Reading an antibody interface with an antitoxin VbhA domain-containing protein

The starting design is an antibody Fv modelled against an antitoxin VbhA domain-containing protein from Cyanobacteriota, or possibly one domain of it. Its heavy chain sits mainly around the target's C-terminal end, and its light chain lies against the helices.

Target sequence: MKISRPNAKNPTAEEIRELEKLKATIERATADGKVTRQELETIKALEWADGKISVQELELYRTLILEKIEKGELEYEW

Starting design: VH: QVQLQESGPGLVKPSQTLSLTCSFSGFSLSTSWVAVGWIRQPSGKGLEWLAHISRKDKTDYNPSLKSRLTISKDTSKNQVSLKITSVTAADTAVYFCARLRSADNGLDSWGQGTLVTVSS VL: DIQMTQSTSSLSASVGDRVTITCRASQSISMNLNWYQQKPGKAVKLLIYWASILESGVPSRFSGSGSGTDYTLTISSLQQEDFATYFCQQTSSNSYTFGQGTKLEIK

Predicted structure:
Amino acid sequence: MKISRPNAKNPTAEEIRELEKLKATIERATADGKVTRQELETIKALEWADGKISVQELELYRTLILEKIEKGELEYEW
Amino acid sequence: QVQLQESGPGLVKPSQTLSLTCSFSGFSLSTSWVAVGWIRQPSGKGLEWLAHISRKDKTDYNPSLKSRLTISKDTSKNQVSLKITSVTAADTAVYFCARLRSADNGLDSWGQGTLVTVSS
Amino acid sequence: DIQMTQSTSSLSASVGDRVTITCRASQSISMNLNWYQQKPGKAVKLLIYWASILESGVPSRFSGSGSGTDYTLTISSLQQEDFATYFCQQTSSNSYTFGQGTKLEIK
């Protein structure tokens, strides 16, 4: 079994700061229990800023946005 | 239980307007931020998204068909309707309605579909 | 407009096989990719959204992967009920384009 994360090194201090900025942006956008398409486009632009998305950024989007919408904990405003 | 059901004319003559109705239950466009949309499938072919409408009448249309499409809702009846003007044989398809929680979460509940044939 | 290509229109397999269905976008769609299952006489079913997230109630033998332009749906051990047509759909643009479908048939 390949261990998919041993080569994915602990994040650097800069990577941690960028993840915290992204998380804060998501939390601000979702604070009222709703998120707009435009807010999601802004969030995705932060995640893809260097043309790649990290596993940690994917996890934040999945857990703080998409799974909450699936469960009815967050509403997507069209 | 979320359920959606399509109804339509079955047969439409070329150049006429095709009208479809989606009746749904288990959710409401007056109390949730979901959208209801329309998708069609010509015989033996793939799926084609047509339009959707949300709680505050926010609409999106397939850009290639936008000039011929009108989506509307009647929230009190839990219904969403689609009109397609100036139909041709290319509009012959099974038409589905479905629910979206967001663009990124997909079409999570679908009706069974209704066949519409455009023929003289 | 973003075109979605499923290069295989039909695929034969046996119960227990590992099956992979591919989908290619004409430009990067940044994980905005859903997978659906269609069986005759049944409502279409959402399997996977945002490339890799399993919809509630979908068996864990289904998985999705990919990034950029290339995406795959995998069934790790095919069951009798998995014979169906599978569609990908991009949601990166407001055309919400589907692939043309891949029909999975009993060998």

The structures here are computed rather than measured, and so are the outcomes, which come from comparing the scores of predicted interfaces. Numbering runs sequentially along each chain, without an antibody scheme.

The target's last residue, W78, lies among heavy-chain A35, H52, S54, K58, L100 and A103. Heavy-chain D104 forms a salt bridge with target K44, while light-chain W50 rests on target L58, Y61 and L66. Each step makes one or more swaps in the incumbent, the best design so far.

Step 1. Heavy-chain S102 touches target Y76, while heavy-chain N105 hydrogen-bonds to the backbone of target L66 and leans on I69. What does heavy-chain S102→V + N105→D do?

Prediction: The variant is inferior by the score, and the start remains the incumbent. No reliable pose emerges, so contacts cannot show which swap is responsible.

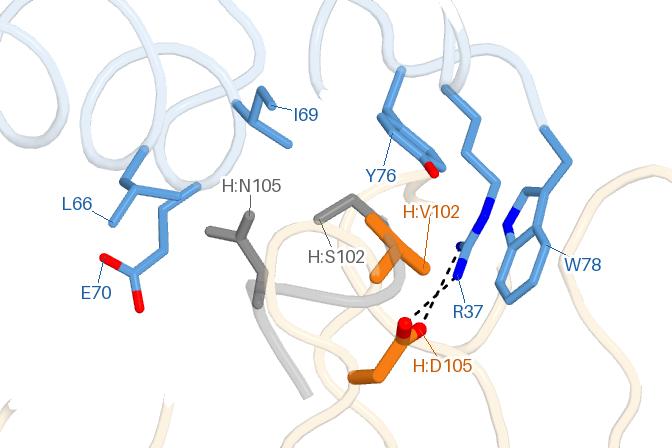
Heavy-chain S102→V + N105→D, with old side chains in gray, new ones in orange, and target residues including L66, I69 and Y76 in blue. In every panel, a dashed line is a polar contact in that particular model; the discussion ignores those that don't recur across predictions.

Step 2. What about heavy-chain S102→F + light-chain S56→H? The first serine lies against target Y76, and the second hydrogen-bonds to target E70 through both backbone and side chain.

Prediction: The effect is strongly negative, and the pair is dropped. The complex cannot be placed with confidence. Either ring might crowd a space that suits serine.

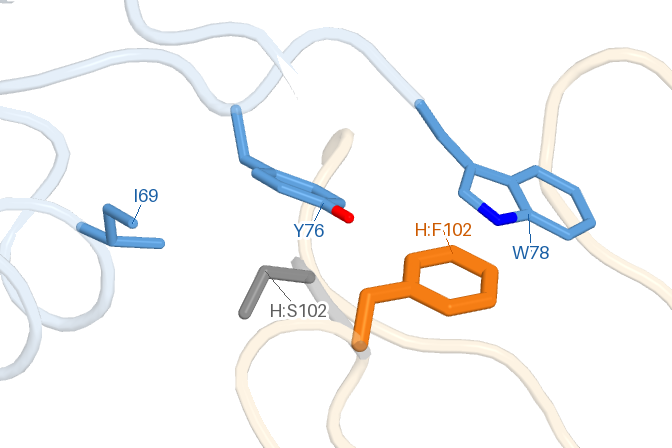
Heavy-chain S102→F with target I69, Y76 and W78.

Step 3. Heavy-chain A103, in CDR-H3, touches target W78. How does A103→P fare?

Prediction: This design is superior by the score and becomes the incumbent. Proline touches both Y76 and W78 of the target, and heavy-chain W33 gains contact with target G72, E73 and L74. The proline ring probably steadies the loop while offering more nonpolar surface to the aromatic pair.

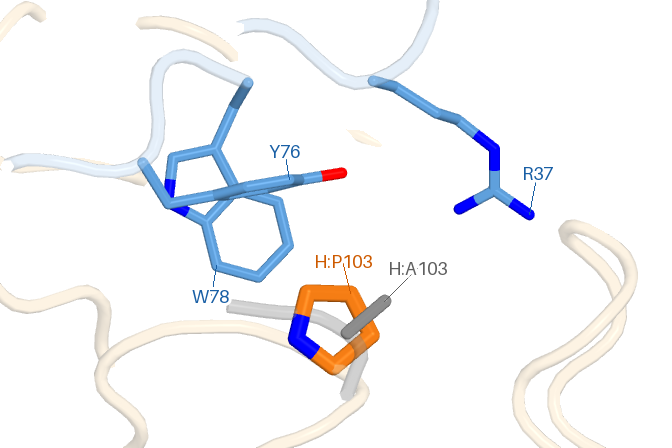
Heavy-chain A103→P with target R37, Y76 and W78.

Step 4. Heavy-chain P103 now rests on target Y76 and W78, and light-chain N32 hydrogen-bonds to target K44. What follows from heavy-chain P103→M + light-chain N32→W?

Prediction: A large negative effect follows, with no dependable pose, and the incumbent stays. A looser loop or a bulky ring beside target K44 could each be the cause.

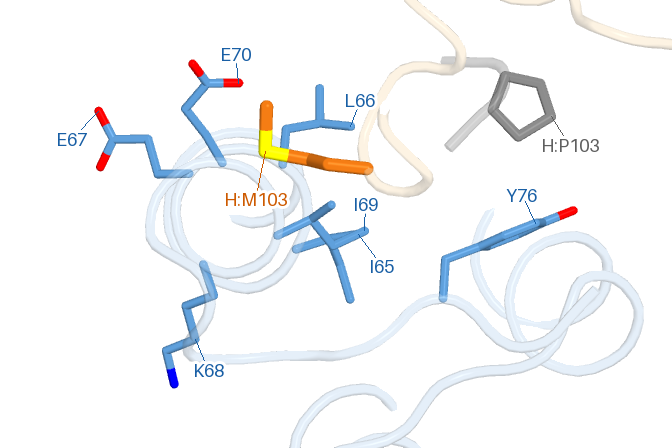
Heavy-chain P103→M, laid onto the earlier design's pose, with target residues including L66, I69 and Y76.

Step 5. Heavy-chain K56 makes a salt bridge with target E77 but also sits near the like charge of target K34. Does K56→N matter?

Prediction: The score is about level, so lysine stays. In a shifted pose, asparagine hydrogen-bonds to the backbone of target W78, and heavy-chain W33 trades target G72, E73 and L74 for E75 and E77. Giving up an attraction and a repulsion together may roughly balance.

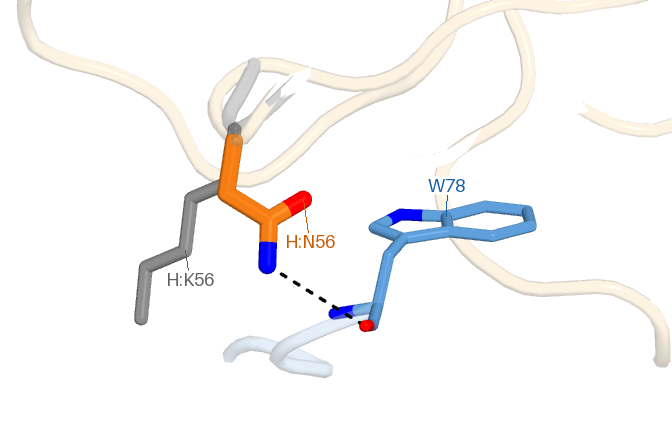
Heavy-chain K56→N with target W78, the old binder laid onto the new pose.

Step 6. In the incumbent, heavy-chain S102 touches target I69 and Y76. What happens with S102→R alone?

Prediction: By the score, the result is far inferior and is set aside. Arginine lies against target Y76 and W78, and the pose shifts, taking heavy-chain W33 over to target I69 and E70. The long side chain apparently cannot fit without rearranging the interface.

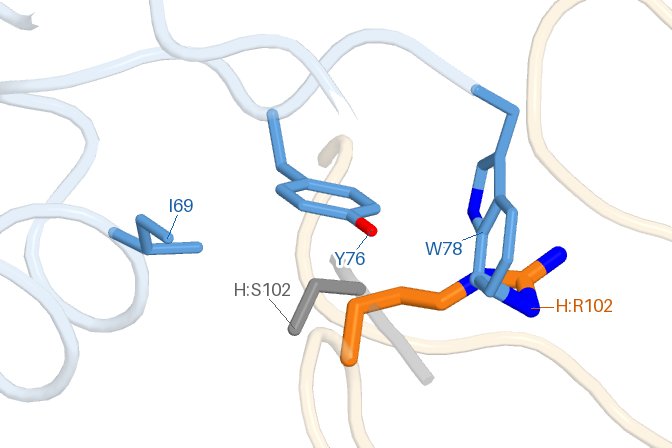
Heavy-chain S102→R with target I69, Y76 and W78.

Step 7. Heavy-chain S54 touches target W78, and heavy-chain N105 contacts target I69 and the backbone of L66. How does heavy-chain S54→E + N105→D compare?

Prediction: Its effect is strongly negative, and neither swap is kept. The pose moves. Glutamate still touches target W78, but aspartate loses the backbone hydrogen bond and sits near target E70. Repulsion between those acids is a plausible cost, though the swaps are not separated.

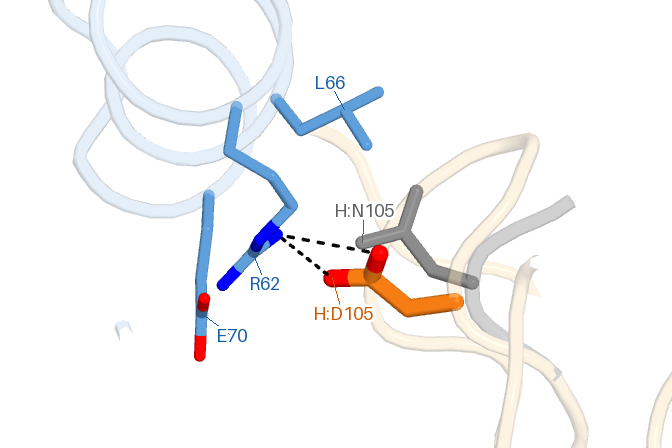
Heavy-chain N105→D with target R62, L66 and E70, the old binder laid onto the new pose.

Step 8. What if heavy-chain K56→A removes the charge near target K34 and E77?

Prediction: The effect is roughly neutral, leaving the incumbent in place. Alanine makes no lasting contact with the target. Together with the asparagine result, this suggests that the lysine adds little overall, despite its salt bridge.

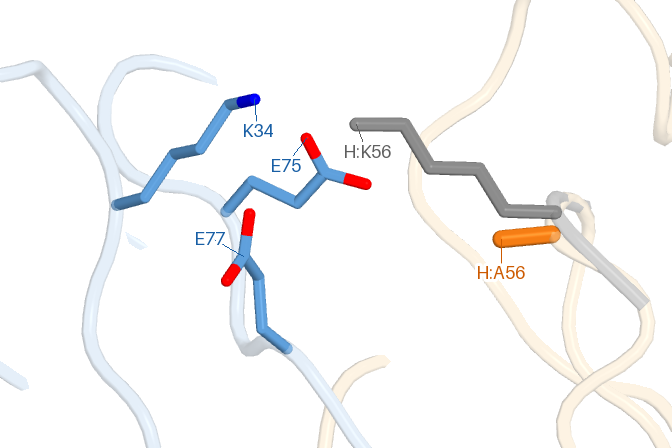
Heavy-chain K56→A with target K34, E75 and E77.

Step 9. Heavy-chain S102→N puts another uncharged polar residue where serine meets target I69 and Y76. How does it compare?

Prediction: Asparagine is inferior by the score, so serine stays. It keeps contact with target Y76 but not I69, and heavy-chain K58 loses its hydrogen bond to the backbone of target W78. Even a modest increase in size seems to disturb this spot.

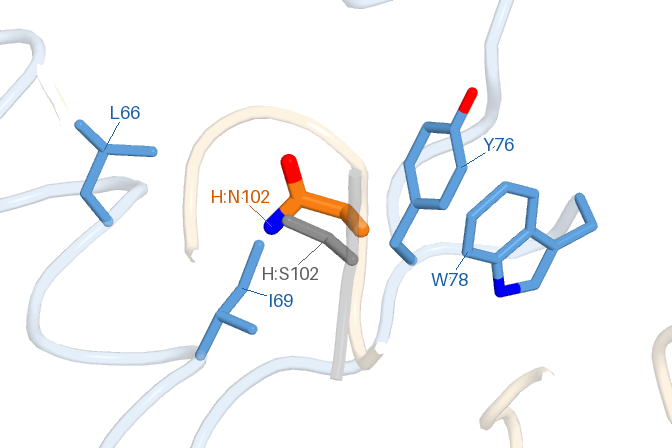
Heavy-chain S102→N with target L66, I69, Y76 and W78.

Step 10. Heavy-chain A35 touches target W78, and heavy-chain S102 touches target I69 and Y76. What comes of heavy-chain A35→F + S102→E?

Prediction: The pair has a large negative effect and is discarded. Both swaps add bulk near the target's tail, so crowding is possible, but there is no trustworthy pose to check.

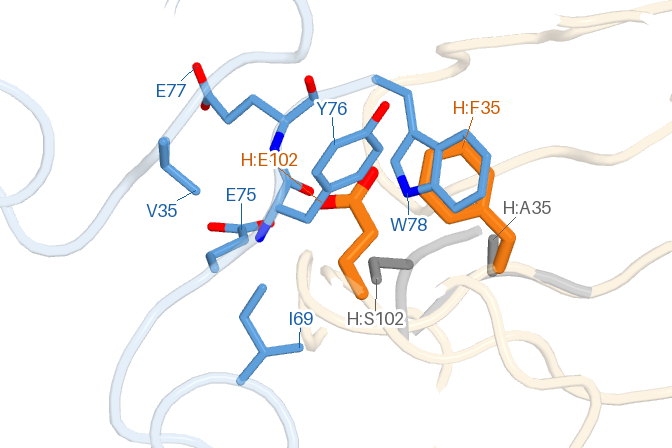
Heavy-chain A35→F + S102→E, laid onto the earlier design's pose, with target residues including I69, Y76 and W78.

Step 11. What does heavy-chain A35→D do, replacing the methyl group beside target W78 with an acidic side chain?

Prediction: The effect is negative, and alanine remains. Aspartate touches target W78 and hydrogen-bonds to it, while heavy-chain W33 loses target E73 and L74. Burying a charge beside the indole ring likely costs more than the new bond returns.

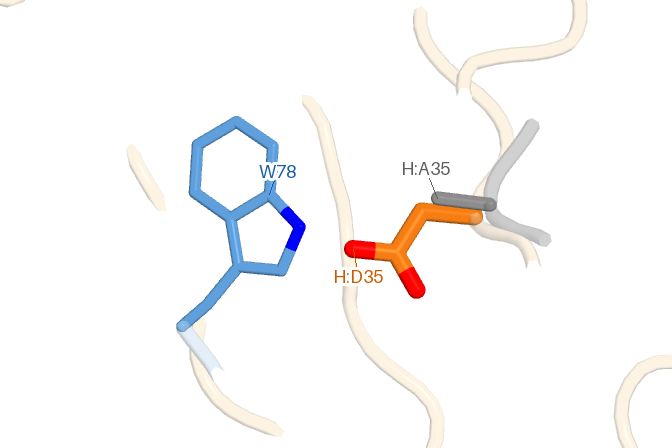
Heavy-chain A35→D with target W78.

Step 12. Heavy-chain D60 only grazes target W78, and light-chain S30 rests on target W48. How does heavy-chain D60→F + light-chain S30→F fare?

Prediction: The effect is positive, and both swaps join the incumbent. Heavy-chain F60 lies against target W78, and light-chain F30 against target M1 and W48. Heavy-chain W33 leaves target G72, E73 and L74, gaining contact with E77 and backbone hydrogen bonds with E75 and W78. Aromatic cover for the target's tryptophans is a likely reason, though neither swap can be credited alone.

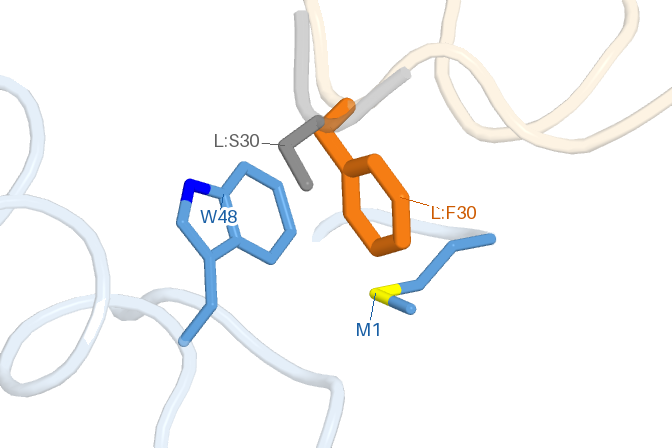
Light-chain S30→F with target M1 and W48.

Step 13. Light-chain E55 lies close to another acid, target E70. What is the effect of E55→R?

Prediction: The variant is superior by the score and takes over as incumbent. Arginine hardly reaches target E70, so relief of repulsion is a likelier explanation than a new ion pair. Heavy-chain R101 also gains a hydrogen bond to the backbone of target I69, and heavy-chain D104 now touches target L66.

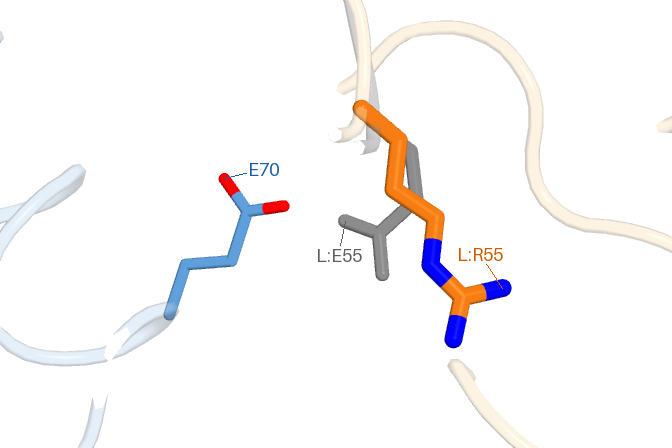
Light-chain E55→R with target E70.

Step 14. Heavy-chain S32 just brushes target E75. What does S32→K bring?

Prediction: The score hardly changes, and the swap is not kept. Lysine lies along target E75 and forms a salt bridge with it. The attraction may only repay the cost of shedding water and ordering a flexible side chain.

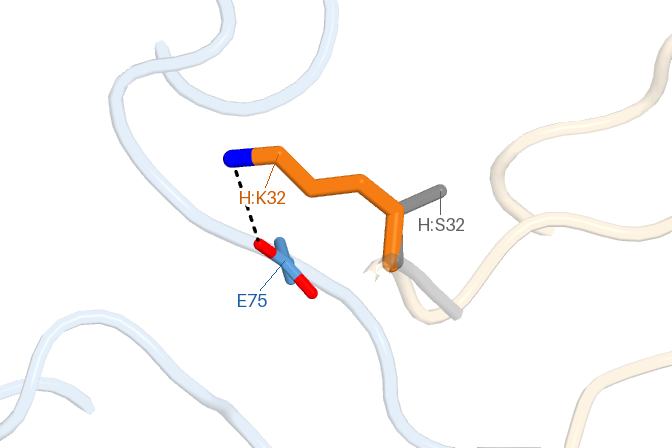
Heavy-chain S32→K with target E75.

Step 15. Heavy-chain V34 has faint contact with target E75 and W78. Heavy-chain D104 pairs with target K44, hydrogen-bonds to Y61 and touches L66. Where does heavy-chain V34→Y + D104→R land?

Prediction: It is inferior by the score, and the incumbent holds. Tyrosine only skims target W78. Arginine keeps a hydrogen bond to target Y61 and pairs with E41 instead of K44, which also loses its bond to light-chain N32. Leaving target K44 without these partners may be the cost, although the tyrosine could contribute.

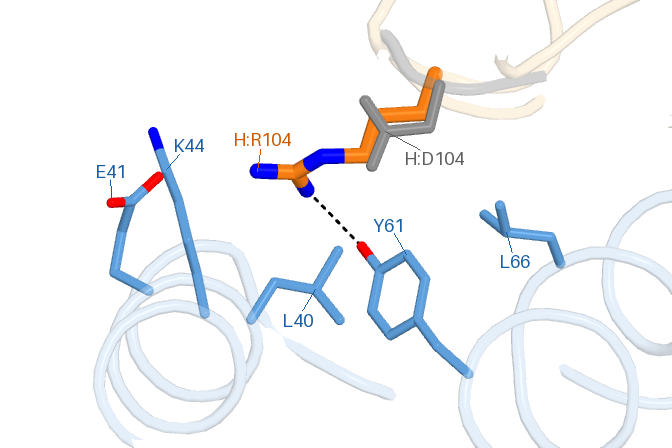
Heavy-chain D104→R with target residues including E41, K44 and Y61.

Step 16. How does heavy-chain S32→R do, where serine makes only glancing contact with target E75?

Prediction: It comes out about even, and serine is retained. Arginine forms a salt bridge with target E75, while heavy-chain W33 loses its backbone hydrogen bond to target W78. As with lysine, an ion pair here seems to offer little net benefit.

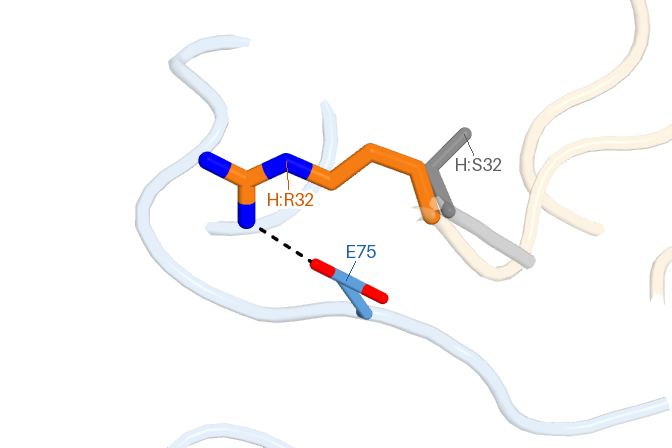
Heavy-chain S32→R with target E75.

Step 17. Heavy-chain P103 sits against target Y76 and W78. What happens when P103→L puts another nonpolar residue there?

Prediction: Leucine is far inferior by the score, so proline stays. Without a reliable pose, contacts offer no explanation. Since alanine supports a modelled complex, leucine's bulk may matter as well as the lost rigidity.

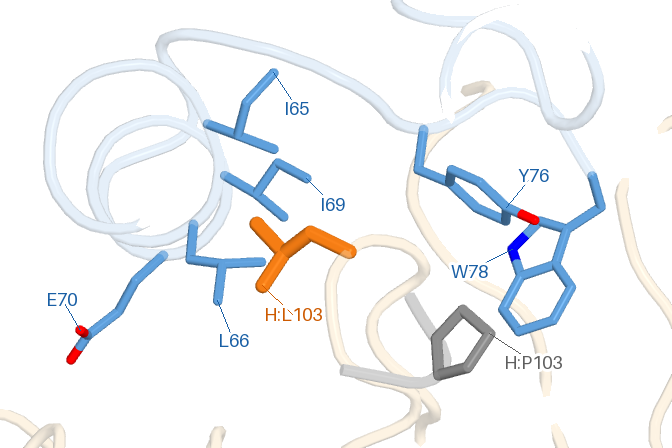
Heavy-chain P103→L, laid onto the earlier design's pose, with target residues including I69, Y76 and W78.

Step 18. Light-chain Y49, a framework residue, lies against target E70 and hydrogen-bonds to it. What does Y49→K do?

Prediction: The effect is negative, and tyrosine stays. Lysine forms a salt bridge with target E70, but heavy-chain W33 loses its backbone hydrogen bonds with target E75 and W78. The ring probably provides a supporting surface that charge alone cannot replace.

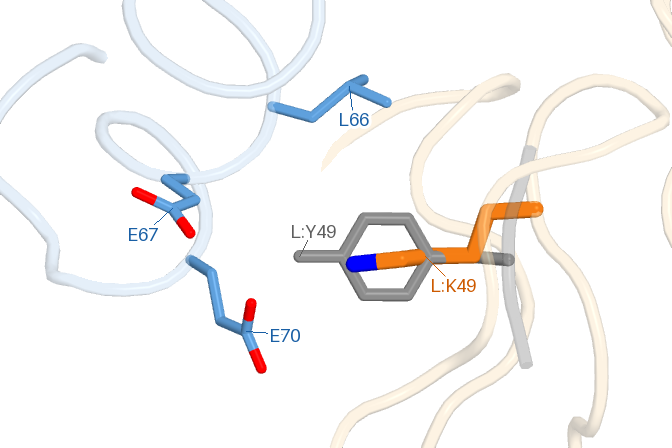
Light-chain Y49→K with target L66, E67 and E70.

The best design overall is the incumbent from step 13, carrying heavy-chain A103→P + D60→F and light-chain S30→F + E55→R. It is far superior to the start by the score, and its interface is predicted with confidence.

Final design: VH: QVQLQESGPGLVKPSQTLSLTCSFSGFSLSTSWVAVGWIRQPSGKGLEWLAHISRKDKTFYNPSLKSRLTISKDTSKNQVSLKITSVTAADTAVYFCARLRSPDNGLDSWGQGTLVTVSS VL: DIQMTQSTSSLSASVGDRVTITCRASQSIFMNLNWYQQKPGKAVKLLIYWASILRSGVPSRFSGSGSGTDYTLTISSLQQEDFATYFCQQTSSNSYTFGQGTKLEIK

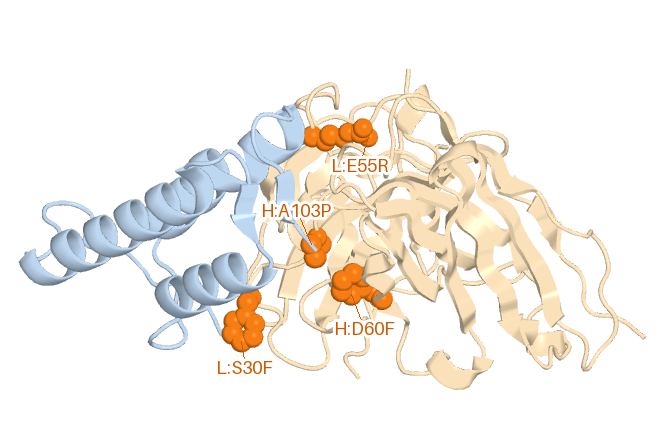
The whole final complex, with the target in pale blue, the binder in pale orange, and side chains that differ from the start as orange spheres.

The predictions favor a binder that fits closely around target Y76 and W78. That means alanine at heavy-chain 35, serine at heavy-chain 102 and proline at heavy-chain 103, with heavy-chain W33, H52, S54, K58 and L100 completing the site. Phenylalanines at heavy-chain 60 and light-chain 30 are favored as a pair, covering target W78 and W48.

Along the helices, the predictions favor keeping heavy-chain D104 and light-chain N32 at target K44, and the hydrogen-bond donor heavy-chain N105 at the backbone of target L66, though these are changed only in paired swaps. Light-chain W50 and I53 supply nonpolar contact that no step tests. Beside target E70, tyrosine is preferred at light-chain 49, and arginine over glutamate at light-chain 55.

The things to avoid are larger side chains at heavy-chain 102, long ones at heavy-chain 103, a charge like aspartate's at heavy-chain 35, and acids near target E70. A salt bridge alone is a poor guide: adding one at heavy-chain 32 or removing one at heavy-chain 56 leaves predicted binding about the same.